User: The target is a CdiI immunity protein domain-containing protein from Comamonadaceae, possibly a single domain of it, and the binder is an 87-residue minibinder.

Target: MRFELIDHLTKVYFGQDADILFGETGAEIMASYRESSTPAELAALRAEIADYLGSHDDVEAAFARDFPRDYIPEDFGTSAKQFLDSVLAAVQ

Starting binder: MRKFEFDFELSDELYEKAKKLIDELDELREERIRKGYKPVSGAEFFERYIDSALKMRKYNPEKFPTDEDVVENAIEFLRNLLKKRRR

This is the structural model for those sequences.
């Protein structure tokens, strides 16, 4: 599957109970993600996000269809682009 | 609910830890329901996590030489998170 890491991130870390399991803000959730990830995993996630953003003319529609999130922290914005940009910043 | 099947057997100890974890995840559902959400069961959440974690194995093969290592790590990780967050 082409976007396995984005799927994992959104399904688990921004899924139901994310605020109880991983953190209340996007920054806290991504700190948990980094803590459990290797440099290879982080690099792969960055590459997947770049690929996703470059592969879709309407990222908002595509992302909402492909990777719905149950938990949307305000510090990561409400749009798909804001979310993906925030994730990228957190895993540099 | 669905039963978990792997290509390998979990130890009795690890299996009991997984069952206890699923019960703890089910306890979170009560709070979510009170807030107006429609959460999935603890078993379904566990299954989603494990399925995703198995796909991630290829990015850390030294730590996870087998799928059993992935499952063991996932169970312990989630249990530790729940203990930490329940404080």
């Amino acid at each position: 599957m082409r976007f396995e890491l984005i799927d994992h991130l959104t399904k688990v870390y921004f899924g139901q109970d994310a605020d109880i399991l991983f953190g209340e803000t996007g920054a806290e959730i991504m700190a948990s993600y980094r803590e459990s990830s290797t440099p290879a995993e982080l690099a792969a996630l960055r590459a997947e996000i770049a690929d996703y953003l470059g592969s879709h003319d309407d990222v908002e529609a595509a992302f909402a269809r492909d990777f719905p999130r149950d938990y949307i922290p305000e510090d990561f914005g409400t749009s798909a682009k804001q979310f993906l940009d925030s994730v990228l910043a957190a895993v540099q | 609910m669905r039963k978990f099947e792997f290509d390998f057997e979990l130890s009795d100890e690890l299996y009991e830890k997984a069952k206890k974890l699923i019960d703890e995840l089910d306890e979170l559902r009560e709070e979510r329901i009170r807030k107006g959400y429609k959460p999935v069961s603890g078993a379904e959440f566990f299954e989603r996590y494990i399925d995703s974690a198995l796909k991630m194995r290829k990015y850390n093969p030294e730590k996870f030489p087998t799928d059993e290592d992935v499952v063991e790590n996932a169970i312990e990780f989630l249990r530790n998170l729940l203990k930490k967050r329940r404080r």

What is the site like?

Expert: It is largely helical, with greasy target residues such as L5, V12, I20, L21 and F22 among acidic ones such as E4, D17, D19, E35 and E41. All structures and outcomes here are computed, and none has been tested at the bench.

User: What about binder mutations R to L at position 32 and R to E at 85?

Expert: R32 forms salt bridges with target D17 and D19, while R85 hydrogen-bonds to the backbone of target D19 and I20. The mutant is predicted to bind worse than the start. It has no reliable pose, perhaps because this acidic patch needs positive partners.

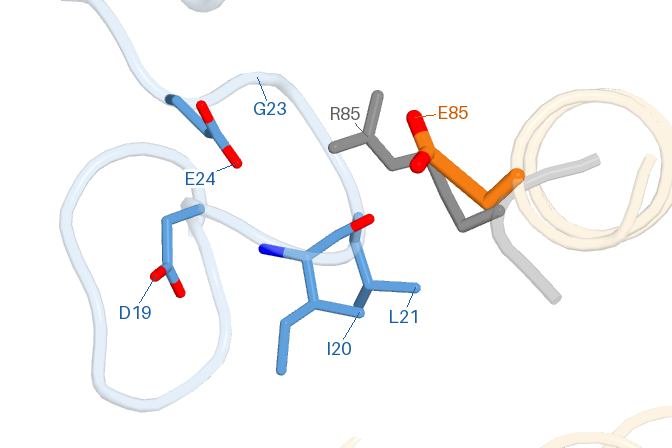
R to E at 85 near target D19, I20 and L21, with the old side chain gray, the new one orange and target residues blue. The close-ups each come from a single predicted structure, whose polar contacts are dashed; the description keeps to bonds found in a majority of the models.

User: K to R at 63 and L to I at 82?

Expert: K63, in a loop, has no lasting contact, and L82, in helix 3, rests on target L21. This pair is predicted to be advantageous and becomes the best design so far. R63 finds no steady partner either and I82 only grazes L21, so the contacts leave the gain unexplained.

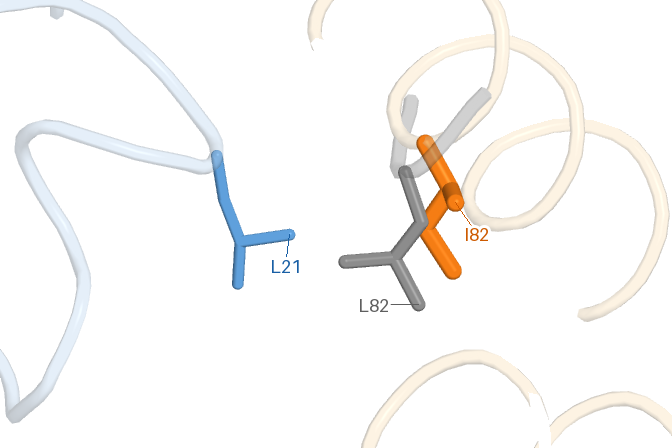
L to I at 82 beside target L21.

User: R to L at 48, N to D at 60 and L to K at 81?

Expert: R48 now has no steady partner, N60 lies against target T38, and L81 against target F22. The mutant is far superior by the score, and all three mutations carry forward. L48 brushes target H8 and V12, D60 hydrogen-bonds to T38, and K81 bonds to target S32 and pairs with E35. Binder R63 also reaches the target's S36 backbone. The added polar contacts probably help, though no single mutation can be credited.

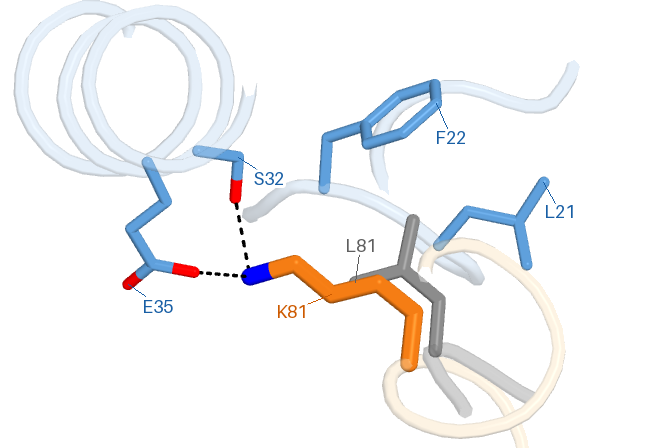
L to K at 81 with target F22, S32 and E35.

User: K to H at 58, K to H at 81 and I to F at 82?

Expert: The lysines form salt bridges with target E4 and E35 respectively, and I82 grazes target L21. Predicted binding is much worse. H58 loses contact, H81 keeps the bond to target S32 without the bridge, and F82 lies against L21. Histidine is shorter and mostly neutral, so lost charge pairing is a likely cause.

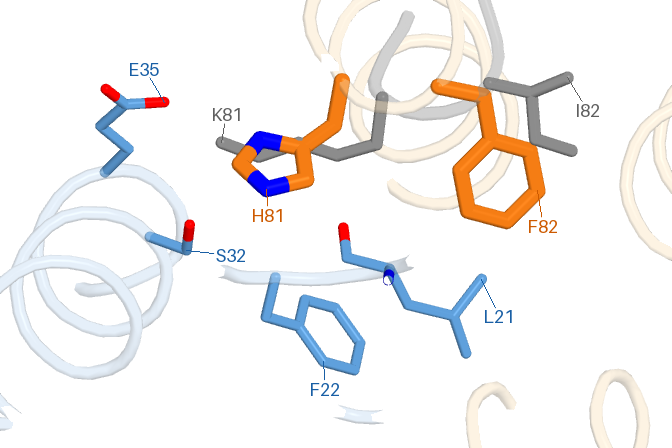
K to H at 81 and I to F at 82 with target L21, F22, S32 and E35.

User: V to Y at 40 and M to R at 56?

Expert: V40, in a loop, skims target D17, and M56, in helix 2, sits on target L5 and E41. The combination is inferior by the score. Y40 makes only glancing contacts. R56 adds a hydrogen bond to target S37, but binder D60 and R63 stop packing on E41, which may outweigh it.

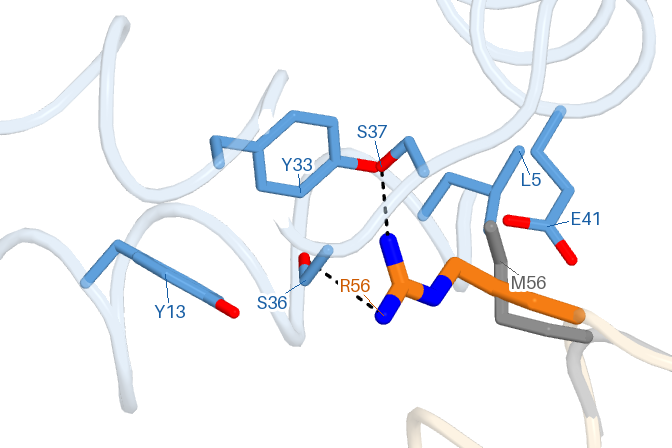
M to R at 56 with target L5, S37 and E41.

User: S to G at 52, with M to R at 56?

Expert: S52 hydrogen-bonds to target H8, and M56 sits on target L5 and E41. These mutations are predicted to be tolerated, with little change, so the best design so far stands. G52 gives up the bond. R56 bonds to target S36 and S37 and pairs with E41, while binder D60 and R63 again lose their packing there. Gains and losses may cancel.

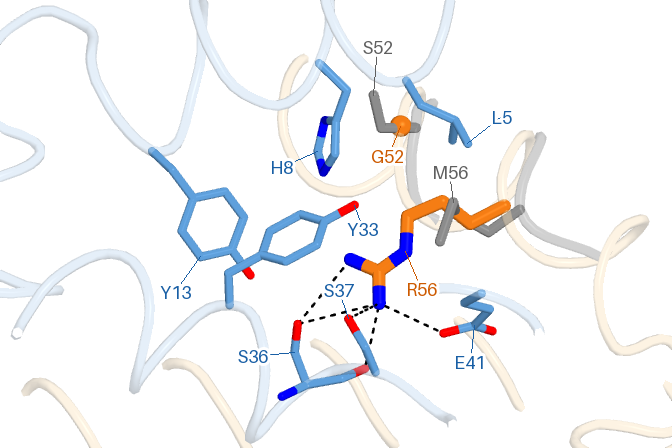
M to R at 56 and S to G at 52 with target H8, S36, S37 and E41.

User: M to G at 56, L to V at 78 and K to R at 84?

Expert: M56 covers target L5 and E41, L78 meets target F22, and K84 skims target E35. This set is predicted to be very damaging. R84 gains a salt bridge with E35, but G56 and V78 scarcely reach the target, and hydrogen bonds to target H8, Y13 and T38 disappear. The smaller side chains probably leave gaps, and glycine may loosen the helix.

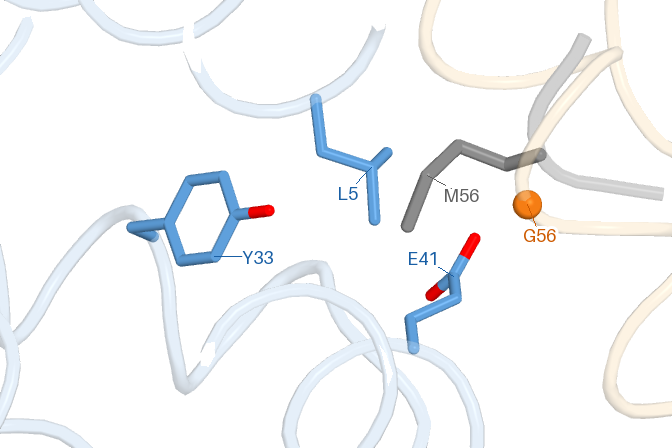
M to G at 56 with target L5, Y33 and E41.

User: V to Y at 40 with S to G at 52?

Expert: V40 skims target D17, and S52 bonds to target H8. The mutant is predicted to bind better and is the new best design so far. Y40 brushes target K11, Q16, D17 and D70, G52 stays in light contact with H8, and binder M56 comes off target L5. These contacts don't explain the gain. Each mutation fared less well when paired with R56, which suggests that arginine was a drag.

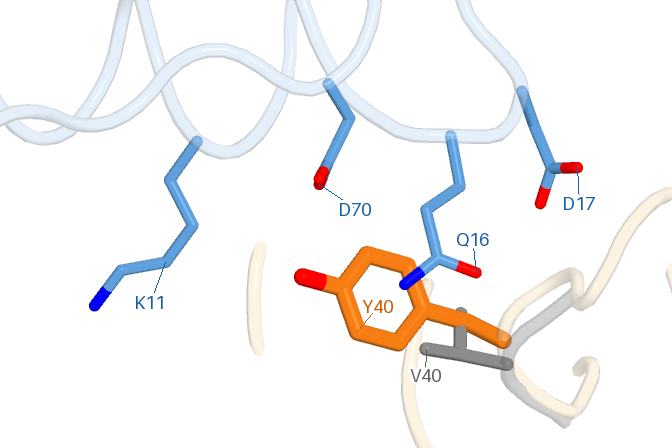
V to Y at 40 with target K11, Q16, D17 and D70.

User: K to L at 38 and A to E at 53?

Expert: K38 lightly touches target Q16, and A53 target H8. By the score, the mutant is inferior. L38 still skims Q16, and E53 gains a hydrogen bond to H8. Removing a positive charge and adding a negative one may be costly against an acidic target.

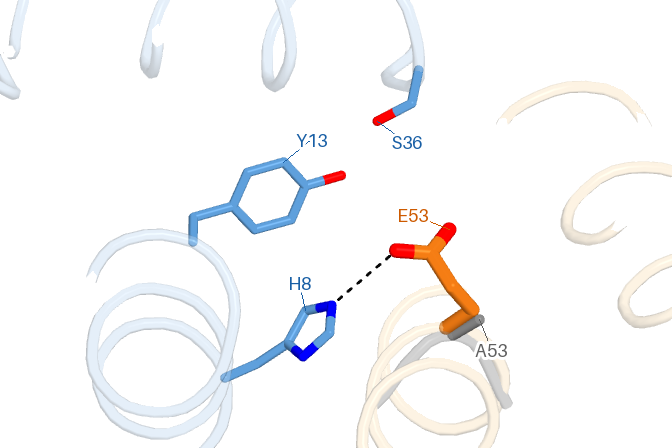
A to E at 53 with target H8, Y13 and S36.

User: K to L at 38 with M to R at 56?

Expert: K38 skims target Q16, and M56 now leans on target E41. The pair is predicted to be damaging. L38 keeps its light contact, and R56 bonds to target S36 and S37 and bridges to E41. Binder D60 and R63 again lose packing on E41, suggesting that the arginine competes with its neighbors.

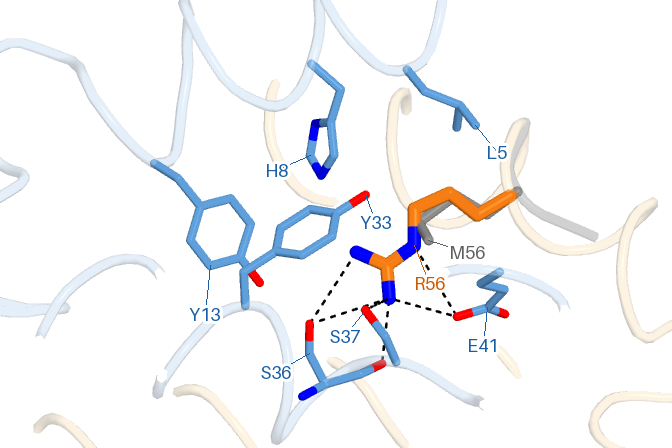
M to R at 56 with target S36, S37 and E41.

User: Y to F at 49 with M to R at 56?

Expert: Y49, in helix 2, lies on target V12 and Y13 and hydrogen-bonds to Y13, while M56 leans on target E41. Binding is predicted to be worse. F49 keeps the packing and adds target F22, but has no hydroxyl for the bond. R56 bonds to target S36 and S37, while binder D60 and R63 lose packing on E41. Either loss could be responsible.

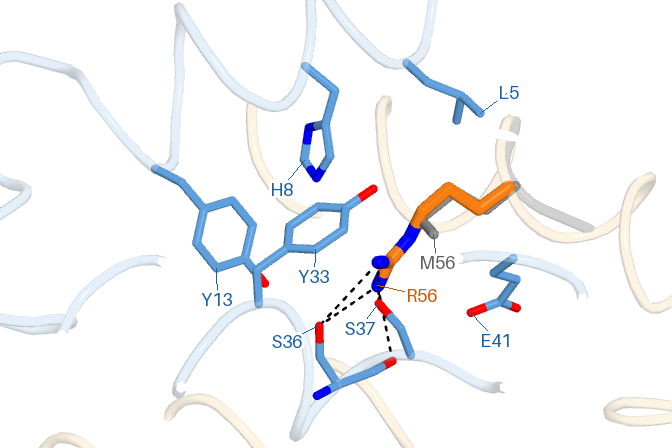
M to R at 56 with target L5, S36 and S37.

User: P to S at 39, K to Y at 55 and D to Y at 60?

Expert: P39 skims target Q16 and D17, K55 rests on target E4, and D60 bonds to target T38. The mutant comes out inferior by the score. S39 bonds to Q16 and D17, Y55 extends to target L5, and Y60 bonds to the target's A40 backbone. However, the T38 bond goes, and binder K58 and Y59 lose their polar links to E4, possibly a poor exchange.

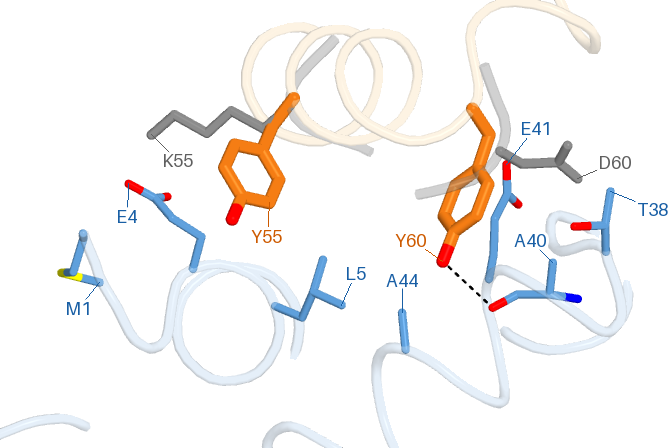
D to Y at 60 and K to Y at 55 with target E4, L5, T38 and A40.

User: Y to P at 49 and R to L at 85?

Expert: Y49 holds target V12 and Y13, and R85 bonds to the backbone of target I20, L21 and F22. The mutant is predicted to bind far worse. No dependable pose emerges. Proline probably distorts helix 2, and leucine's side chain cannot donate hydrogen bonds.

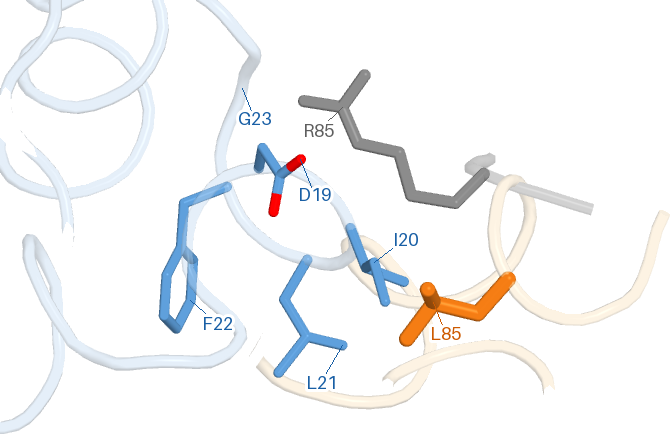
R to L at 85, overlaid on the earlier design's pose, with target I20, L21 and F22.

User: A to S at 53 and Y to N at 59?

Expert: A53 grazes target H8, while Y59 bonds to target E4 and packs against L5 and A44. The pair is predicted to be tolerated, about level with the best design so far, and is not kept. S53 still grazes H8, N59 meets target E41 and A44, and binder K58 loses its E4 bridge. New packing by binder M56 on target L5 and Y33 may compensate.

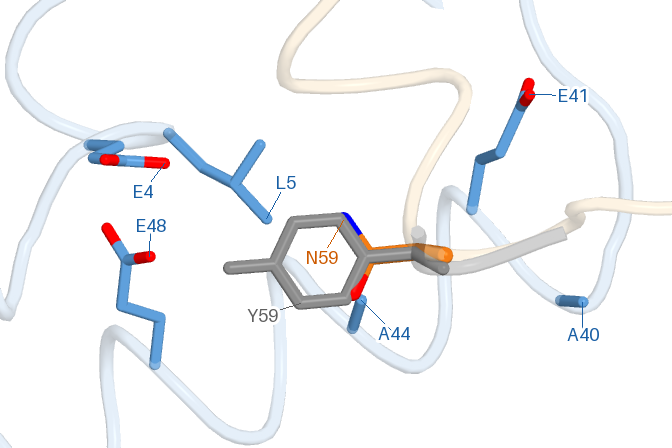
Y to N at 59 with target E4, L5, E41 and A44.

User: K to R at 55, M to R at 56 and Y to D at 59?

Expert: K55 and Y59 both touch target E4, and M56 touches target E41. Together these mutations are predicted to be severely damaging. R55 pairs with E4 as binder K58 lets go, and R56 bonds to target S36 and S37. D59 sits against E41 and A44. Since neutral asparagine was tolerated there, charge repulsion is plausible, though the arginines may contribute.

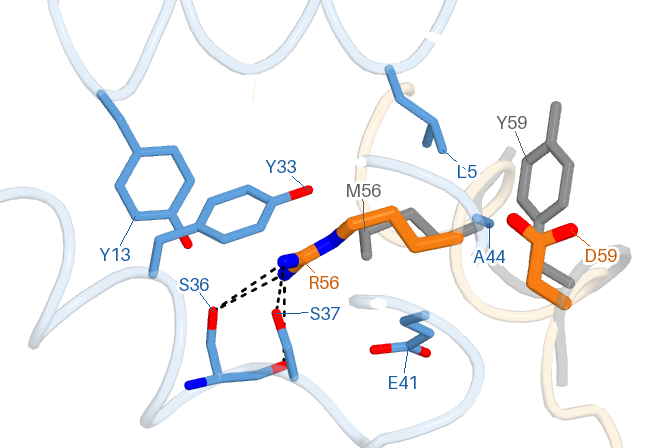
M to R at 56 and Y to D at 59 with target S36, S37, E41 and A44.

User: L to S at 25 and F to R at 45?

Expert: L25, in helix 1, meets target L21, and F45, in helix 2, covers target V12, L21 and F22. The mutant is far inferior by the score. Its placement on the target is uncertain, probably because polar side chains cannot seal this greasy patch.

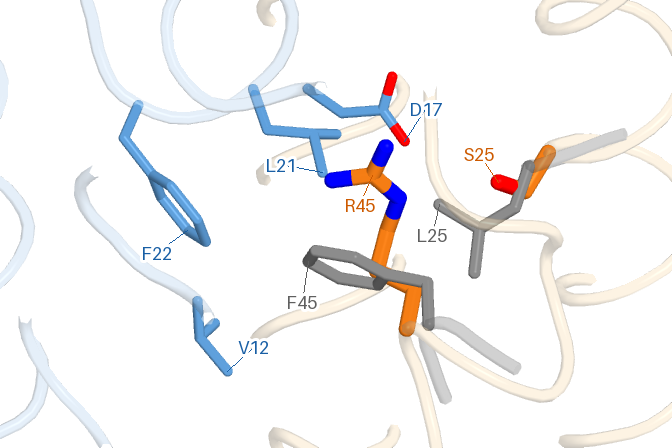
F to R at 45 and L to S at 25, overlaid on the earlier design's pose, with target V12, L21 and F22.

User: L to F at 48 and A to I at 53?

Expert: Both lightly touch target H8, and L48 also skims target V12. This mutant is predicted to bind much worse. F48 lies on target K11, I53 still only grazes H8, and binder Y59 loses its bond to target E4. The added bulk may disturb how helix 2 sits.

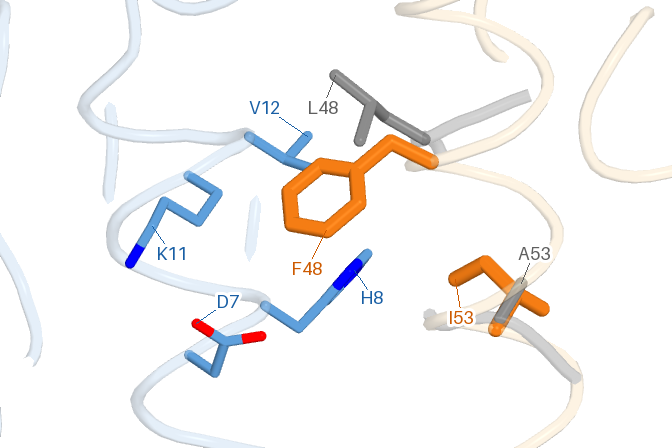
L to F at 48 and A to I at 53 with target H8, K11 and V12.

User: L to E at 25 and K to R at 55?

Expert: L25 rests on target L21, and K55 on target E4. The predicted effect is strongly damaging. R55 stays on E4, but E25 lies near the like charge of target D17 and the binder shifts, losing packing on target I20 and S32. Repulsion and lost hydrophobic contact at position 25 are the likelier causes.

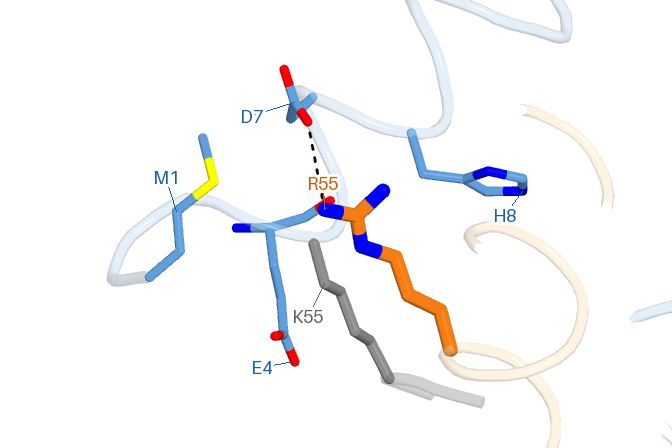
K to R at 55 with target E4, D7 and H8.

User: Y to E at 59 and R to L at 63?

Expert: Y59 bonds to target E4, while R63 bonds to the target's S36 backbone and bridges to E41. By the score, this mutant is far inferior. It yields no trustworthy pose. Adding an acid and removing a base beside these glutamates probably creates repulsion.

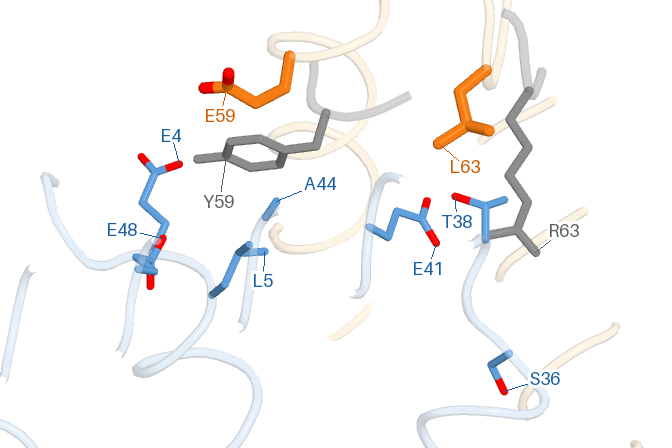
Y to E at 59 and R to L at 63 with target E4, S36 and E41.

User: Which design is best overall?

Expert: It is the one completed by V to Y at 40 and S to G at 52, which also carries L48, D60, R63, K81 and I82. It is predicted to bind far better than the start, with a confidently modelled interface.

Final binder: MRKFEFDFELSDELYEKAKKLIDELDELREERIRKGYKPYSGAEFFELYIDGALKMRKYDPERFPTDEDVVENAIEFLRNKIKKRRR

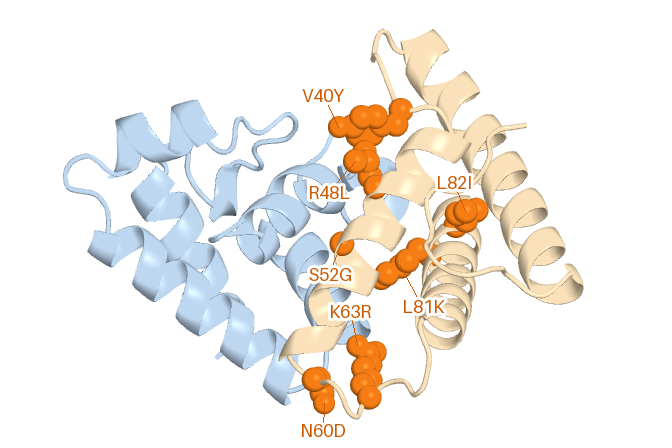
The whole final complex, with the target pale blue, the binder pale orange and side chains that differ from the start as orange spheres.

User: What does this target want from a binder?

Expert: The predictions favor hydrophobic binder residues L25, L28, F45, Y49 and L78 over target V12, Y13, I20, L21 and F22. Around them, they favor long positive side chains: R32 for target D17 and D19, K58 for E4, R63 for E41, K81 for E35, and R85 for the backbone from I20 to F22. Binder D60 supplies a hydrogen bond to target T38. Methionine suits binder position 56, small residues suit 52 and 53, and a neutral one suits 59.

They disfavor polar residues at binder positions 25 and 45, acids at 59, proline at 49, added bulk at 48 and 53, and loss of the positive anchors. Arginine at 56 never comes out ahead despite its extra hydrogen bonds. Because the mutations come in groups, each of these preferences remains an inference.